Researcher: The target is a HEAT repeat domain-containing protein from Actinomycetes: MHLEESDPVDPATVLNWQDASTLRWTARPEEVDAAFGRGEPLVGVAVIALALNHADADTILPRVGRALEAKDPEIRRQGVIALAHVARLHRTVDRRCLDLLRDCPRGNEADDDLWSFVAHRRLPWWLWRHHLTERLTWLLRDRWRG

The starting antibody Fv, numbered sequentially along each chain, is: VH: QVQLQESGPGLVKPSETLSLTCTVSGFSILFGIWHWVRQAPGKGLEWLGVILDFGRTRYNTPFTSRLTISVDTSKNQFSLKLSSVTAADTAVYYCARARSWYLAHWGQGTLVTVSS VL: EIVLTQSPDFQSVTPKEKVTITCRASQSLGGTLHWYQQKPDQSPKLLIKHVFTLESGIPSRFSGSGSGTDFTLTINSLEAEDAATYYCQQADSLPLTFGQGTKLEIK

A model of the two together, with the target as the first chain:
Amino acid sequence: MHLEESDPVDPATVLNWQDASTLRWTARPEEVDAAFGRGEPLVGVAVIALALNHADADTILPRVGRALEAKDPEIRRQGVIALAHVARLHRTVDRRCLDLLRDCPRGNEADDDLWSFVAHRRLPWWLWRHHLTERLTWLLRDRWRG
Amino acid sequence: QVQLQESGPGLVKPSETLSLTCTVSGFSILFGIWHWVRQAPGKGLEWLGVILDFGRTRYNTPFTSRLTISVDTSKNQFSLKLSSVTAADTAVYYCARARSWYLAHWGQGTLVTVSS
Amino acid sequence: EIVLTQSPDFQSVTPKEKVTITCRASQSLGGTLHWYQQKPDQSPKLLIKHVFTLESGIPSRFSGSGSGTDFTLTINSLEAEDAATYYCQQADSLPLTFGQGTKLEIK
């Protein structure tokens, strides 16, 4: 699927870790790694921006995984959003991110975008179960009520 | 529970700029995929464009010279500006949020009439 | 750009009957074909995503099928409330495109 292409990134852009809107320009994985090390509360925003701006999924996915395992639930949520972008833009995922996603609540953005954009044969059985069970549960509820 | 609501003038004069705003609640505008779609009276749906995370845009080919979609993160809003309008731009304008590029949430729509 | 052609443009139907609406794409789609219902003076509403998956809250009388270039929306036992215009939409490539619409009216 070719619905989107990445925008050019201006390497001279200064990141302000107090202003989420400036973090849209985050494109270098070492900047994200340093932000994790400093404990930046907005590091999850930078992970989303990295997923949008960097061309190489193999570079992006380790930082997505780090967000998905973070202790801060907001950063974990931003990791889910970033993973959805990787699925959409790069049509791929890695095993570590799938294992971490399994522990997140079902029905999130990554559940949907993995199903939409990554070959189903590459997806784990728990994600197949989620999508098929949701359809079956809906059909049983509708018929039972009506 | 994402909700969208369009607002803006219902009447615009020819050659002027049509300007609409979509107010989003229940989800941060910063992380979504936000579309504008229009429907001329009695006609079908026409996709105008999308603004992605952090303000990146893609426009349908006929509109690339006239259309601007932008975001205001402080108000959780995104906007449409369509310049040099004619009577052909009279339509109901919808904002929408996509998931996996299907339009899961739609605003109620607002009619904009282009007339002298 | 991908052109979607729906058939029929208009159909007058009797309640309880089976209704079939088709959508043909100008090139093969990879399963990113969606269906919307629009009642008079209302916003479109998502019915079916990814060819056959019903959106939450949509009655089971609606179903979708198809692959490649040929897709079908079926209403197995029409209800009066199903009088509306139906649109297919592809998301295989930009620009996003819709079929021209199929209007169903109750006899």

Modeller: All structures and outcomes here are predictions, with no affinity measurements behind them.

Researcher: The first variant changes light glycine 31 to valine, phenylalanine 52 to serine and aspartate 92 to leucine. What happens?

Modeller: The predicted effect is strongly positive, and this becomes the parent, the design that further substitutions build on. Light Val31 rests against target Trp115, Ser116 and His120, where glycine had no stable contact. Light Ser52 largely gives up the ring's packing on target Arg135, while light Leu92, like the aspartate, only grazes the target. Valine plausibly adds useful nonpolar surface, but the three contributions cannot be separated.

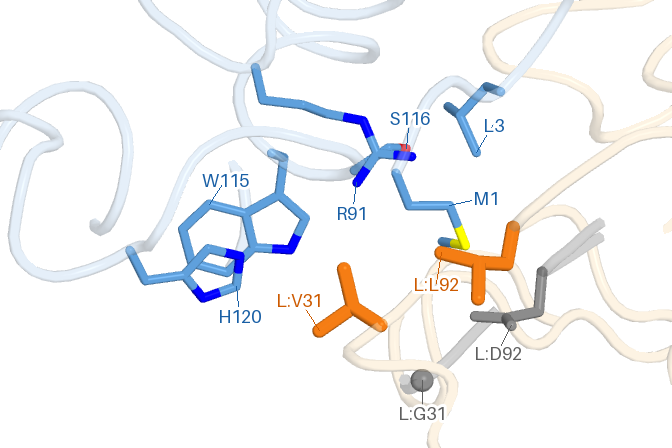
Light aspartate 92 to leucine and glycine 31 to valine, old side chains gray and new orange, with target Arg91, Trp115, Ser116 and His120 in blue. The close-ups each come from a single predicted structure, whose polar contacts are dashed; some don't hold up in repeat predictions, and the text doesn't count them.

Researcher: What about heavy tyrosine 102 to phenylalanine?

Modeller: The predicted effect is negative, so tyrosine stays. The ring still meets target Asp112, but their hydrogen bond disappears with the hydroxyl, suggesting that this carboxylate favors a donor. Heavy Arg99 also loses its bond to the backbone of target Asn108.

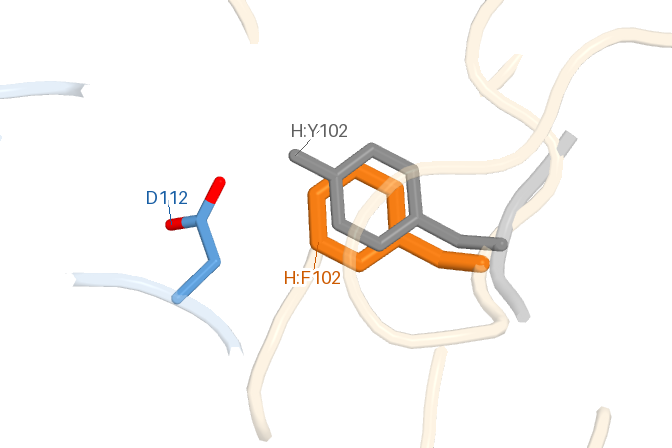
Heavy tyrosine 102 to phenylalanine, with target Asp112.

Researcher: And heavy arginine 58 to aspartate?

Modeller: The prediction is essentially neutral, and the parent stands. Arginine lies against target Glu5, whereas aspartate finds no lasting partner, so that contact seems dispensable here.

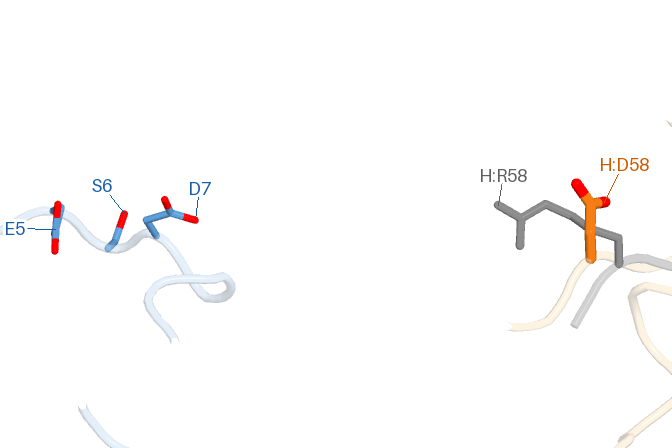
Heavy arginine 58 to aspartate, with target Glu5, Ser6 and Asp7.

Researcher: How does light serine 93 to glutamate fare?

Modeller: It has a positive predicted effect and is carried forward. Serine brushes target Leu3, while glutamate holds no stable contact. Elsewhere, heavy Arg56 comes to rest on target Glu5, but nothing local explains the gain.

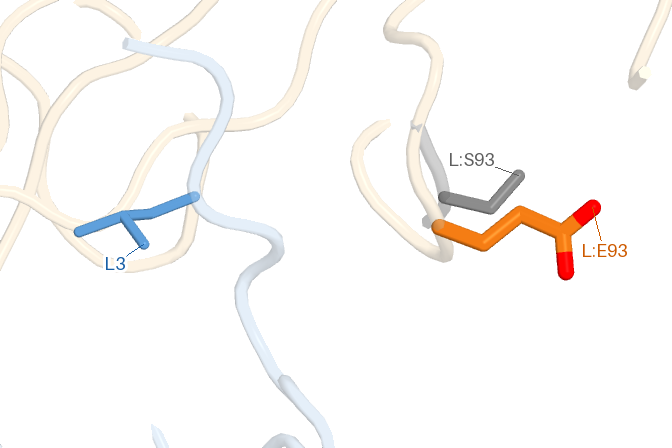
Light serine 93 to glutamate, with target Leu3.

Researcher: What if heavy aspartate 53 to serine comes with light leucine 54 to methionine and light leucine 92 to proline?

Modeller: Together their predicted effect is negative, and none is kept. Heavy Ser53 lacks aspartate's hydrogen bond to target His85. Light Met54 preserves the packing on target Trp138, and light Pro92 the backbone bond to target Arg91. The missing His85 bond may outweigh contacts gained elsewhere, though this variant does not isolate it.

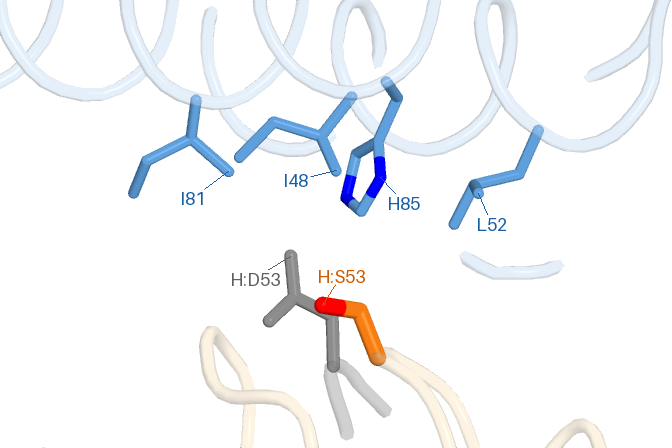
Heavy aspartate 53 to serine, with target Leu52 and His85.

Researcher: Next is heavy arginine 58 to lysine, with light threonine 32 to aspartate and light serine 52 to valine.

Modeller: The predicted effect is strongly negative, so the parent remains. There, heavy Arg58 meets target Glu5, light Thr32 meets target Ser116, and light Ser52 skims target Arg135. The variant cannot be placed reliably on the target, leaving no new contacts to explain the drop.

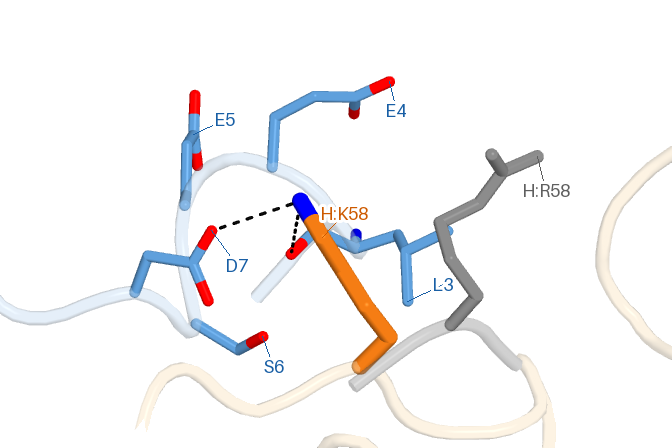
Heavy arginine 58 to lysine, with target Glu4, Glu5 and Asp7.

Researcher: What does heavy phenylalanine 31 to alanine do?

Modeller: Its predicted effect is sharply negative, and phenylalanine stays. The contacts explain little: the ring has no consistent partner in this parent, alanine just reaches target Ile81, and heavy Arg56 leaves target Glu5. In the starting model, however, the ring covers target Val45, Ile48 and Ile81, so alanine may be too small for that hydrophobic patch.

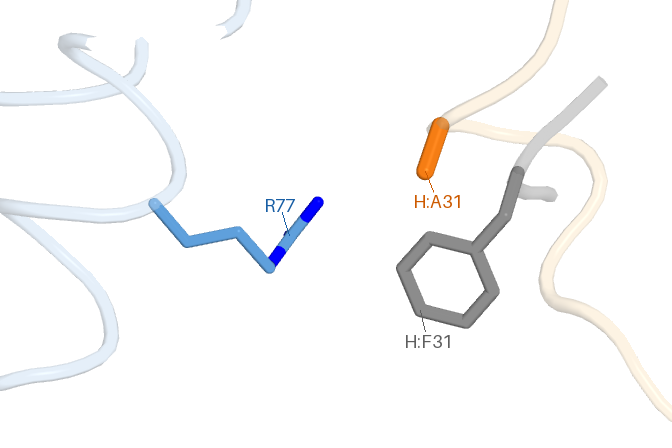
Heavy phenylalanine 31 to alanine, with target Arg77.

Researcher: And heavy serine 100 to glycine?

Modeller: That is about neutral in the predictions and is not adopted. Serine hydrogen-bonds to target Asp113, Ser116 and the backbone of Asp112; glycine offers only a backbone bond to Asp113. Heavy Phe31 regains target Ile81, which might compensate.

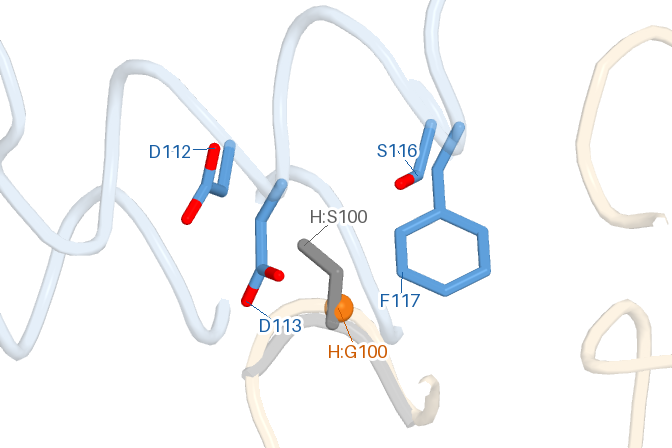
Heavy serine 100 to glycine, with target Asp112, Asp113 and Ser116.

Researcher: What comes of light valine 51 to isoleucine?

Modeller: A positive predicted effect, so isoleucine joins the parent. Neither side chain engages the target consistently, and the contacts leave the gain unexplained.

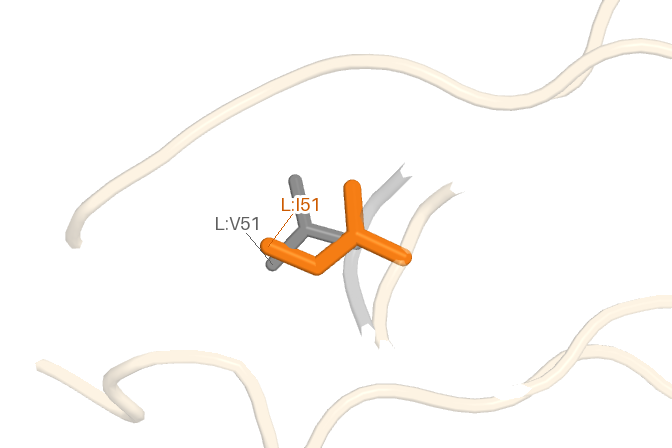
Light valine 51 to isoleucine, with no target residue near enough to draw.

Researcher: How about heavy arginine 58 to glutamate?

Modeller: Here the predicted effect is negative, and arginine is retained. In this parent it forms a salt bridge with target Asp7, while glutamate has no stable partner. An acid may be unwelcome beside that acidic stretch, but aspartate was tolerated in an earlier parent, so charge alone is an incomplete explanation.

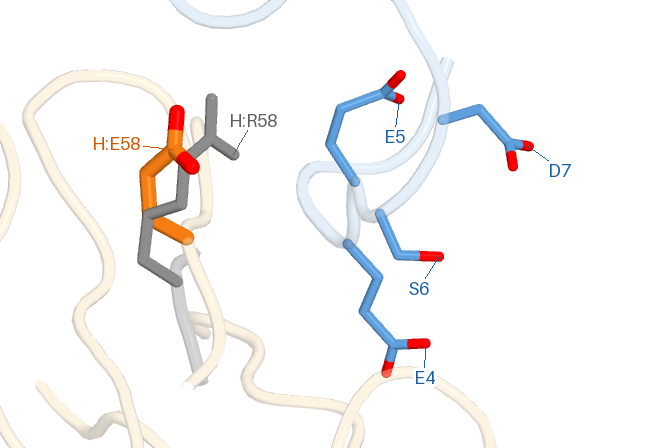
Heavy arginine 58 to glutamate, with target Glu4, Glu5 and Asp7.

Researcher: Take heavy leucine 30 to phenylalanine together with light glutamate 55 to methionine.

Modeller: The predicted effect is roughly neutral, leaving the parent unchanged. Neither original residue has a lasting target contact. Heavy Phe30 now meets target Ala20, light Met55 grazes target Trp138, and light Thr53 settles against target Glu134. Added contact need not improve predicted binding.

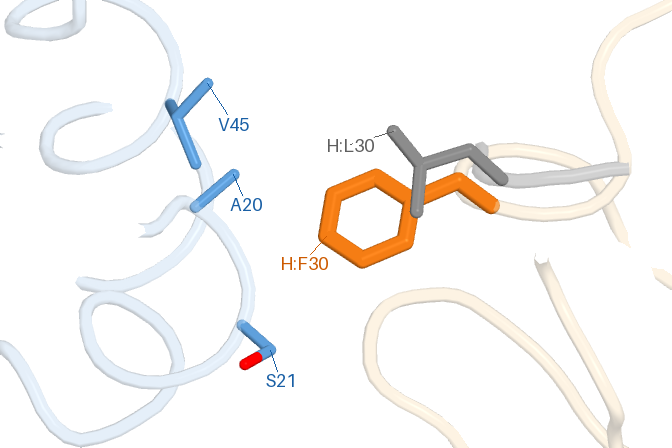
Heavy leucine 30 to phenylalanine, with target Ala20, Ser21 and Val45.

Researcher: What follows from heavy arginine 56 to tyrosine?

Modeller: A large negative predicted effect, so arginine stays. Tyrosine keeps the packing on target Leu52 and the hydrogen bond to target Asn53, and adds packing and a backbone bond at target Arg24. However, heavy Arg99 and Tyr102 lose their packing on target Glu109 and Asp112, respectively. Accommodating the rigid ring may disturb the heavy CDR3 loop's fit.

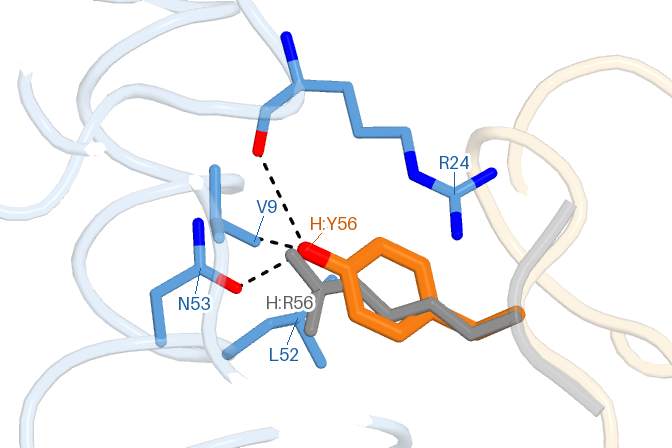
Heavy arginine 56 to tyrosine, with target Arg24, Leu52 and Asn53.

Researcher: And light glutamate 55 to methionine paired with light alanine 91 to glycine?

Modeller: The pair's predicted effect is positive, and both enter the parent. Light position 55 has no stable contact before or after, and light position 91 still only skims target Phe117. Light Lys49 gains a salt bridge to target Asp112. Removing the glutamate might free that lysine, but the earlier Met55 variant gained no such bridge, so neither substitution earns sole credit.

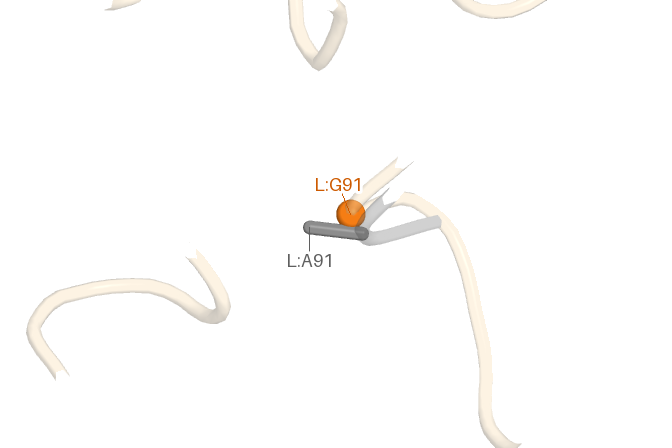
Light alanine 91 to glycine, with no target residue near enough to draw.

Researcher: What about heavy phenylalanine 31 to leucine, leucine 52 to phenylalanine and phenylalanine 54 to proline?

Modeller: Their predicted effect is negative, and the parent is kept. Heavy Leu31 retains target Ile81 but loses Ile48. Heavy Pro54 still touches target Arg24 but gives up the backbone bond to it, along with packing on target Val45, Ile48, Ala49 and Leu52. Heavy Asp53 also loses its bond to target His85. In return, heavy Phe52 lies more firmly against target Arg88, and heavy Arg97 pairs with target Glu109. Lost hydrophobic coverage is a plausible cause, though no substitution is isolated.

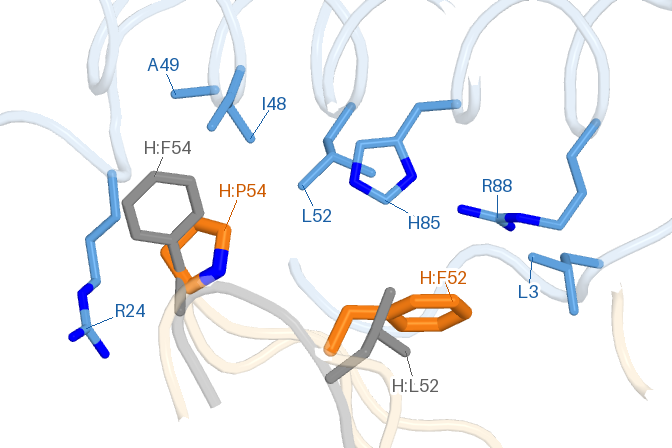
Heavy phenylalanine 54 to proline and leucine 52 to phenylalanine, with target Arg24, Ile48, Leu52 and Arg88.

Researcher: Which design is best overall?

Modeller: The current parent, with a strongly positive predicted effect relative to the start. Its substitutions are all in the light chain, giving Val31, Ile51, Ser52, Met55, Gly91, Leu92 and Glu93: VH: QVQLQESGPGLVKPSETLSLTCTVSGFSILFGIWHWVRQAPGKGLEWLGVILDFGRTRYNTPFTSRLTISVDTSKNQFSLKLSSVTAADTAVYYCARARSWYLAHWGQGTLVTVSS VL: EIVLTQSPDFQSVTPKEKVTITCRASQSLGVTLHWYQQKPDQSPKLLIKHISTLMSGIPSRFSGSGSGTDFTLTINSLEAEDAATYYCQQGLELPLTFGQGTKLEIK

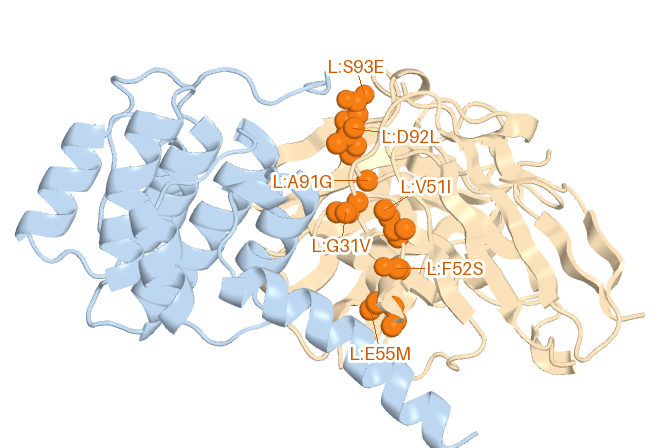
The final complex, target pale blue and binder pale orange, with side chains that differ from the start as orange spheres.

Researcher: What does this target want from a binder?

Modeller: The predictions favor large hydrophobic rings at heavy 31 and 54, covering the patch around target Ile48. Nearby, they favor heavy Asp53 bonding to target His85 and a flexible heavy Arg56 reaching target Asn53. Target Asp112 suits positive charges and hydrogen-bond donors, supplied by heavy Arg99, heavy Tyr102 and light Lys49. Heavy Trp101 lays an aromatic surface against target Arg88 and Phe117, while the compact, nonpolar light Val31 meets target Trp115 and His120.

They disfavor alanine at heavy 31, tyrosine at heavy 56, glutamate at heavy 58 and removing the hydroxyl at heavy 102. Positions without stable contacts, such as light 51 and 93, can still improve predicted binding, while new contacts appear unhelpful if they cost those around target Asp112.